The target was a phosphoesterase from a Clostridiales bacterium, possibly a single domain of the full protein.

Target sequence: MKILVFSDSHGERELMKSLIIAQNPDMVLHLGDYIADMTAIKGQFKAIDIRGVRGNCDGKTNAADSLYFNIEGKNIFMTHGHDYQVKIGYKRIFTAASEKNADILLFGHTHKALRDMAGGIQILNPGSIGKGRRRSYGIIEIDCGDIKTQIQTA

Starting minibinder sequence: QSPGEQIRFAAMQYEIERASADELREMLEKFRSGEIAIENGFSEESVKELIAYAEAALKRVEAQ

This is the structural model for those sequences.
């Protein structure tokens, strides 16, 4: 099971499309700002499970503020992070992930890539895939109950 | 304090907030011995803050 994680695309669409083609994932997750960027290219990838959440800069959208779901026996909690004040600190978002029994916590908003493990939870902020100095995205691989995460510079 | 240290710090605070009095005493022993700092890559300043946090939690639990 191979998952790509994008966040904070802010109008960038072609790079995400190119990466999806090159990486050939089973799933794509978009953490917001702007979920519309993923929606705009989603139709080209009908065989790929694509999910997204709204960010603080997203306008009117039907996308949820957060998603919680099980993939390959692992619980994923994903949110943009603005509702948890991730620019100030991580106590709120870590508490939420813990109380939901998440195996994987995904958030964005800071534009700062982060990969760590704490309290048995794999934490990943893919950074921003949008135009800028340090563009990045995340890769999650789940195989036989093992979780591997990477941050890739784009 | 790096972002990774910050998230691990938040995780330790979560554990402290849920710990029994006996667990808090055990954690404080591990903080003071340096075991937790080594295992989690905490700075000396972070360990001092976590000790204070755990001591406050222990007082609250014992006051109940």

All structures were computed, and each effect came from comparing predicted interfaces rather than from measurement.

## Mutant 1: position 41

Asparagine in place of the binder's Gly41 was evaluated for its effect on binding, and the prediction was neutral. Neither residue made lasting contact with the target from this loop, so the new amide apparently had nothing to add. The starting design remained the parent, the best design so far and the basis for the next swap.

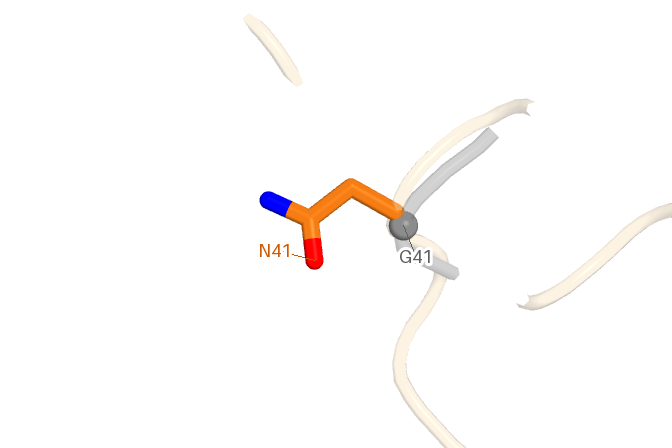
Asparagine (orange) in place of Gly41 (gray), with no target residue, otherwise shown in blue, near enough to draw. Dashes in these pictures mark polar contacts in a single prediction; the text goes by what most predictions agree on, which may be fewer bonds.

## Mutant 2: position 3

With valine in place of Pro3, the binder was predicted to bind less tightly. The proline, early in the first helix, had only grazed the target's Tyr90 and Leu114, and the mutant could not be placed reliably on the target. Such light contacts did little to explain the decline, and the swap was dropped.

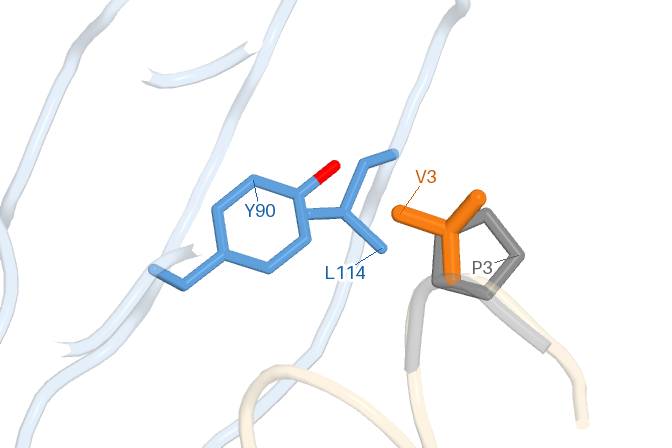
Valine in place of Pro3, near the target's Tyr90 and Leu114.

## Mutant 3: position 17

Leucine in place of Glu17 seemed, in the prediction, to hurt binding badly. The glutamate had formed a salt bridge with the target's Lys91, and the mutant had no dependable bound arrangement. Leucine cannot pair with a positive charge, so losing the bridge was a likely cause. The parent kept Glu17.

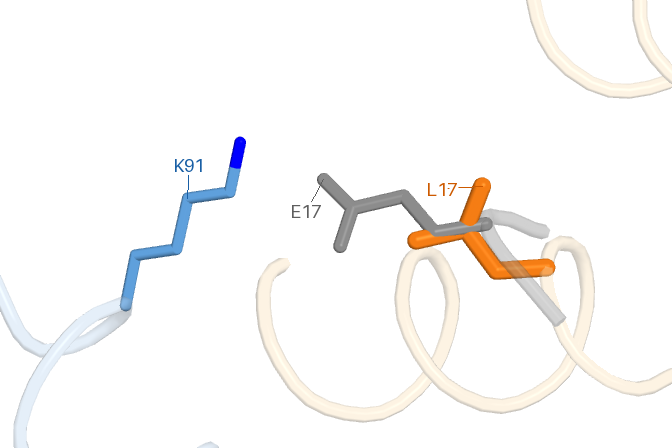
Leucine in place of Glu17, beside the target's Lys91.

## Mutant 4: position 11

Glycine in place of Ala11 was assessed next, and the computed verdict was unfavorable. The alanine's methyl group had rested against the target's Phe94 and Ala118, whereas the mutant's position on the target was uncertain. Glycine removes that small nonpolar surface and also tends to loosen a helix, and either could have mattered. Ala11 stayed.

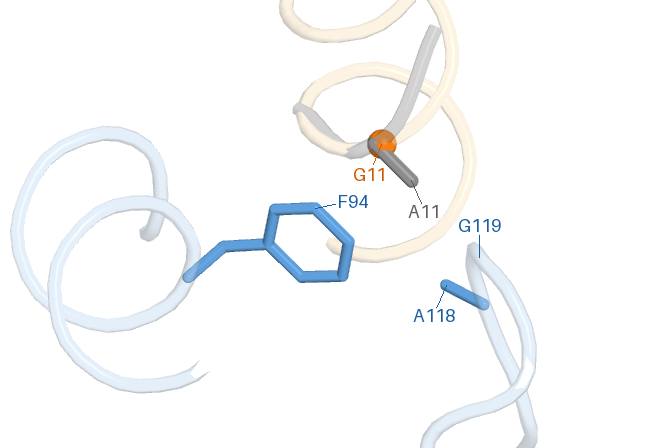
Glycine in place of Ala11, with the target's Phe94, Ala118 and Gly119.

## Mutant 5: position 17

With aspartate in place of Glu17, the binder was expected to bind about as tightly as the parent. Although shorter by a methylene group, aspartate still formed the salt bridge to the target's Lys91. Set beside the leucine mutant, this suggested that negative charge mattered more here than exact reach. With no gain, the parent was unchanged.

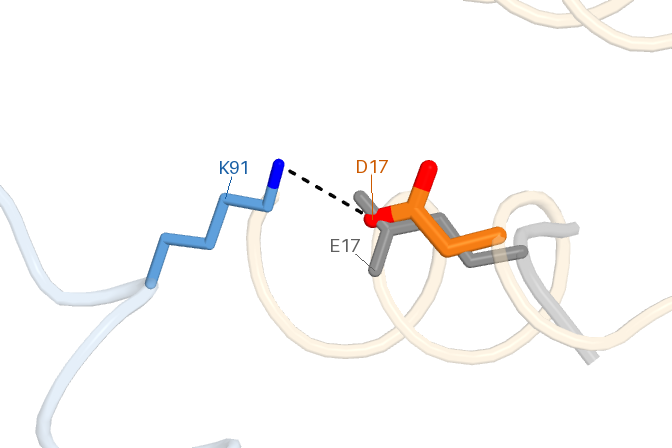
Aspartate in place of Glu17, beside the target's Lys91.

## Mutant 6: position 10

Tyrosine in place of Ala10 appeared to do severe harm to predicted binding. The alanine had packed against the target's Tyr90, but no convincing complex emerged for the mutant. An aromatic ring probably needed more room than the interface offered, and the swap was discarded.

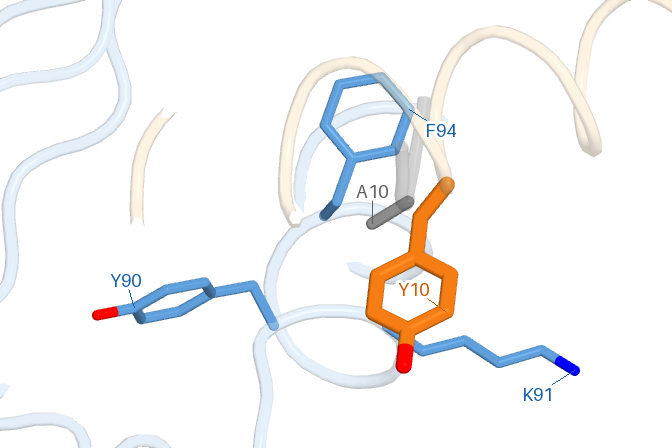
Tyrosine in place of Ala10, with the target's Tyr90, Lys91 and Phe94.

## Mutant 7: position 3

Glutamate in place of Pro3 was examined for its effect on binding, and the prediction was favorable. Where proline had just brushed the target, glutamate hydrogen-bonded to the target's Tyr90, packed against its Lys112 and Leu114, and formed a salt bridge with Lys112. A flexible side chain with an acidic tip seemed to suit these partners, whose polar groups the short, nonpolar valine could not have engaged. This mutant became the parent.

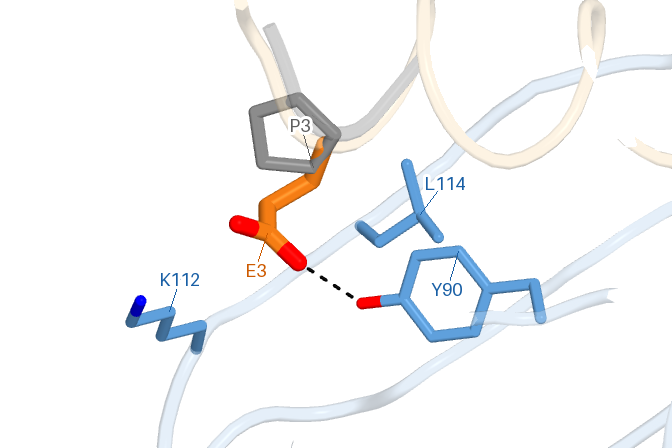
Glutamate in place of Pro3, with the target's Tyr90, Lys112 and Leu114.

## Mutant 8: position 14

With methionine in place of Tyr14, the binder was predicted to bind far less tightly. The contacts did not account for this. Methionine lay against the target's Phe94, Thr95 and Ser98 just as tyrosine had, while the binder's Ala10 newly touched the target's Lys91 and its Arg18 gained a hydrogen bond to Ser98. Perhaps a broad, rigid ring covered this surface better than a thin, flexible chain. Tyr14 was retained.

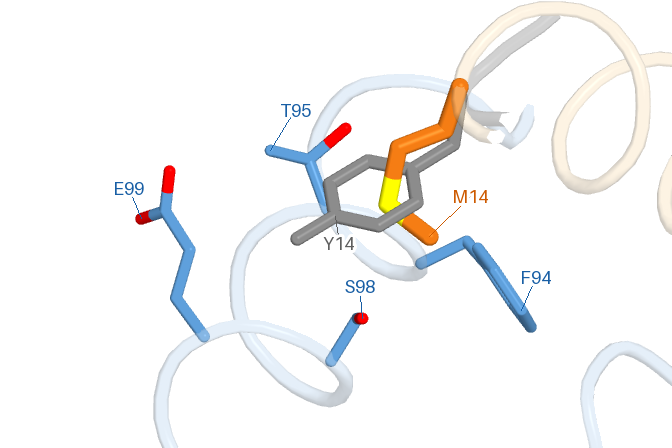
Methionine in place of Tyr14, with the target's Phe94, Thr95, Ser98 and Glu99.

## Mutant 9: position 4

Asparagine in place of Gly4 seemed to help binding in the model. Glycine had hardly reached the target's Leu114 and Asp116. Asparagine packed against both and made hydrogen bonds to Asp116 and to the backbone of the target's Arg115. An amide can both donate and accept hydrogen bonds, which plausibly suited the polar groups along this target strand. The mutant, now carrying Glu3 and Asn4, became the parent.

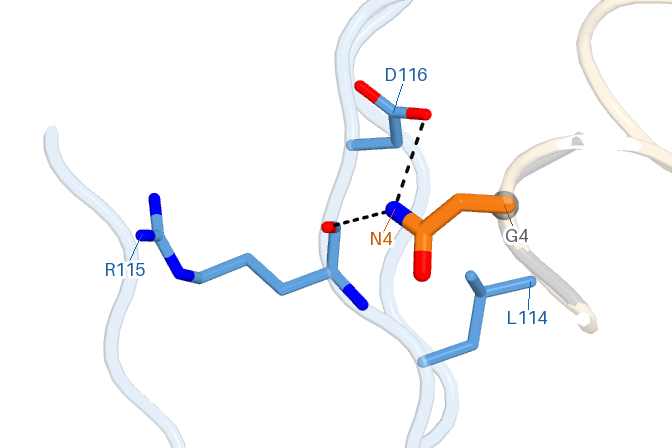
Asparagine in place of Gly4, with the target's Leu114, Arg115 and Asp116.

## Mutant 10: position 10

For methionine in place of Ala10, the computed call on binding was strongly unfavorable. The parent's alanine sat against the target's Tyr90, while the mutant found no well-defined fit. Methionine is much more pliable than tyrosine, so the similar result pointed to a shortage of space rather than a problem peculiar to rings. The swap was not kept.

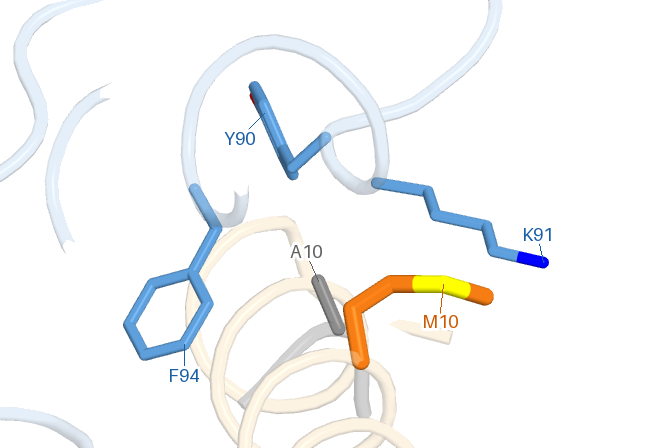
Methionine in place of Ala10, with the target's Tyr90, Lys91 and Phe94.

## Mutant 11: position 7

Once threonine stood in place of Ile7, the binder was expected to hold the target much more weakly. Isoleucine had nestled among the target's Tyr90, Phe94, Leu114 and Ile123. Threonine kept Tyr90 and Ile123 but lost the others, and it hydrogen-bonded to the target's Asp116, while the binder's Ala10 picked up contact with Phe94. These additions apparently could not make up for a smaller, more polar residue in a hydrophobic patch. Ile7 stayed.

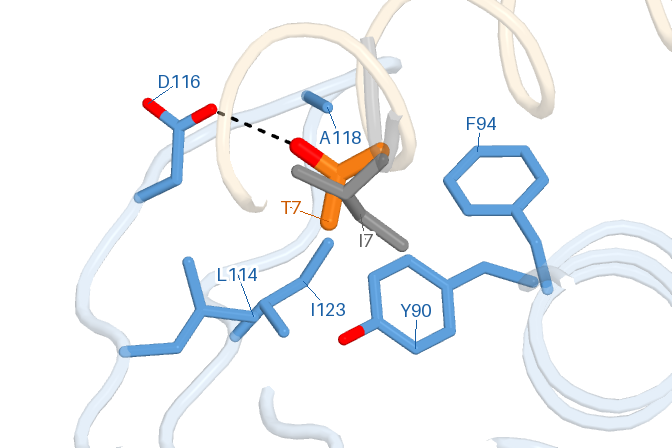
Threonine in place of Ile7, with the target's Tyr90, Phe94, Leu114, Asp116 and Ile123.

## Mutant 12: position 10

Leucine in place of Ala10 looked very damaging to modelled binding. Alanine's snug contact with the target's Tyr90 again gave way to a complex that could not be modelled with confidence. Aromatic, flexible and branched side chains had now fared alike, which made their greater size the likeliest cause. The parent kept its alanine.

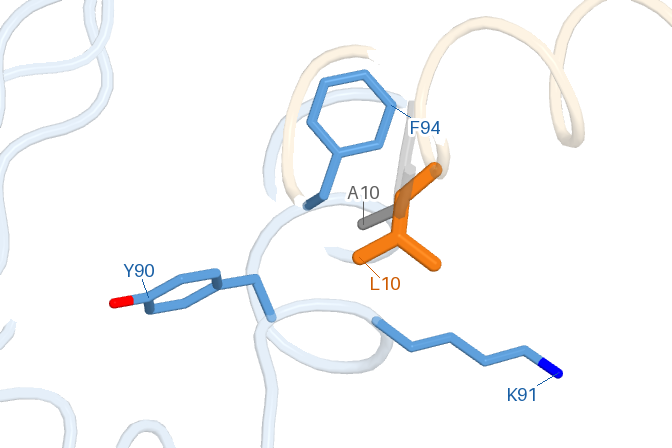
Leucine in place of Ala10, with the target's Tyr90, Lys91 and Phe94.

## Mutant 13: position 13

Glutamate in place of Gln13 was evaluated, and the predicted effect on binding was neutral. Both residues only skimmed the target's Lys91, and the new charge formed no salt bridge. Having a lysine nearby was apparently not enough without a close pairing. The swap was not carried forward.

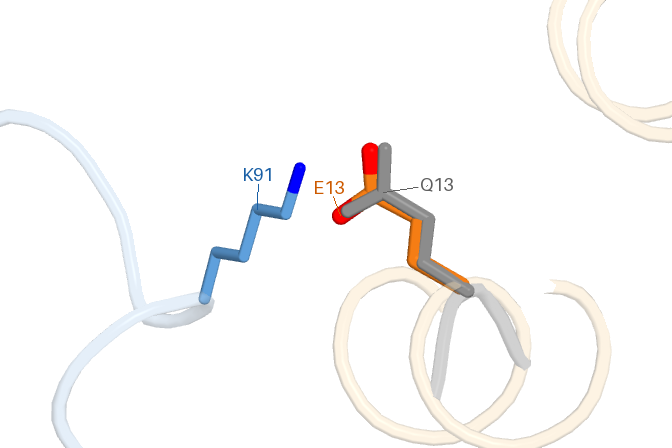
Glutamate in place of Gln13, near the target's Lys91.

## Mutant 14: position 7

With serine in place of Ile7, the binder was predicted to bind far less tightly. Isoleucine had packed against the target's Tyr90, Phe94, Leu114 and Ile123, but the serine mutant yielded no trustworthy bound structure. Serine is polar like threonine and smaller still, supporting the inference that this patch needed nonpolar bulk. The parent was unchanged.

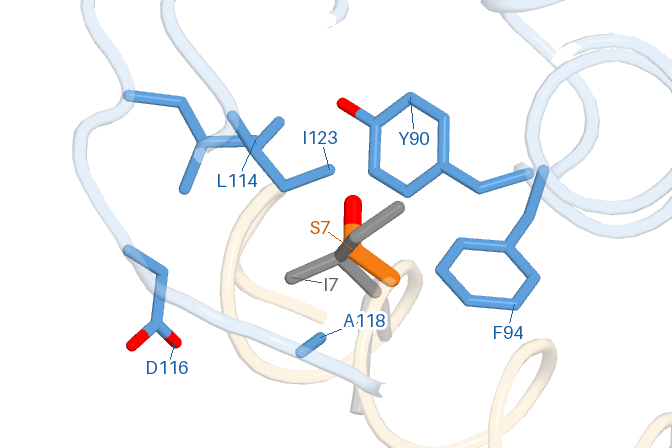
Serine in place of Ile7, laid onto the parent's pose, with the target's Tyr90, Phe94, Leu114 and Ile123.

## Mutant 15: position 8

Alanine in place of Arg8 seemed to weaken predicted binding sharply. Arginine had lain against the target's Asp116 and formed a salt bridge with it, whereas alanine made no persistent contact. Neighbors in the binder also let go: Asn4 of the target's Leu114, Ile7 of Phe94 and Ala11 of Ala118. The arginine may therefore have helped seat this whole stretch of helix, and it was retained.

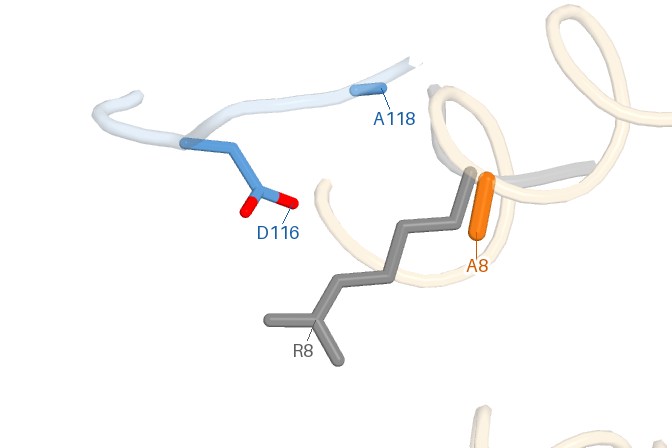
Alanine in place of Arg8, with the target's Asp116 and Ala118.

## Mutant 16: position 14

Lysine in place of Tyr14 was assessed for its effect on binding, and the prediction was strongly unfavorable. Lysine still touched the target's Phe94 and gained a salt bridge to its Glu99, but gave up tyrosine's packing on Thr95 and Ser98. As with methionine, a slender chain seemed a poor substitute for the ring, even with a charge pair added. The swap was dropped.

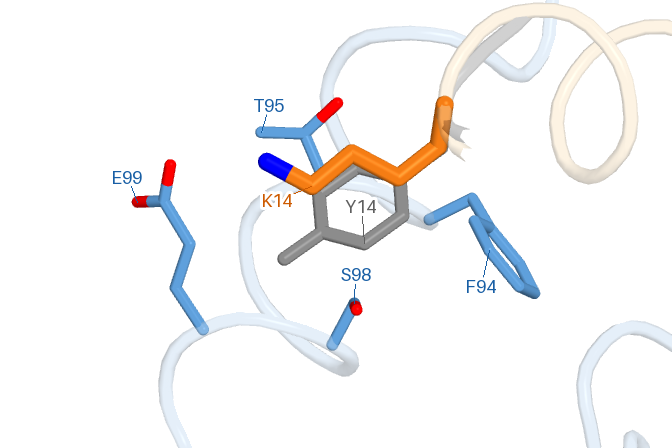
Lysine in place of Tyr14, with the target's Phe94, Thr95, Ser98 and Glu99.

## The final design and the target's preferences

The best design was mutant 9, with glutamate in place of Pro3 and asparagine in place of Gly4. It was predicted to bind far better than the starting design, and its interface was modelled with confidence.

Final minibinder sequence: QSENEQIRFAAMQYEIERASADELREMLEKFRSGEIAIENGFSEESVKELIAYAEAALKRVEAQ

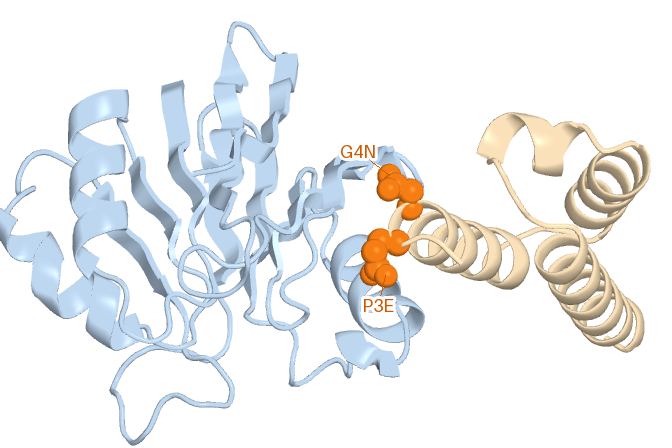
The final complex, with the target in pale blue, the binder in pale orange and the changed side chains, Glu3 and Asn4, as orange spheres.

The binder's first helix carried nearly all of the interface. At its center, the predictions favored hydrophobic bulk at position 7, where isoleucine met the target's Tyr90, Phe94, Leu114 and Ile123, and tyrosine at position 14, over Phe94, Thr95 and Ser98. Between them, they favored alanine at position 10 against Tyr90 and at position 11 against Phe94 and Ala118.

Around this core, they favored matched polar partners: glutamate at position 3 for the target's Lys112 and Tyr90, asparagine at 4 for Asp116 and the Arg115 backbone, arginine at 8 for Asp116, and either acidic residue at 17 for Lys91. The binder's Gln6 also packed on Tyr90, and Tyr53 in its fourth helix hydrogen-bonded to Lys91, though neither was varied.

The predictions argued against bulky residues at position 10, small polar ones at 7, flexible chains at 14, valine at 3, glycine at 11 and removal of the charges at 8 or 17. The swaps at 13 and 41 made little difference. Overall, the predictions favored preserving the core and adding polar contacts where the start of the helix had only grazed the target.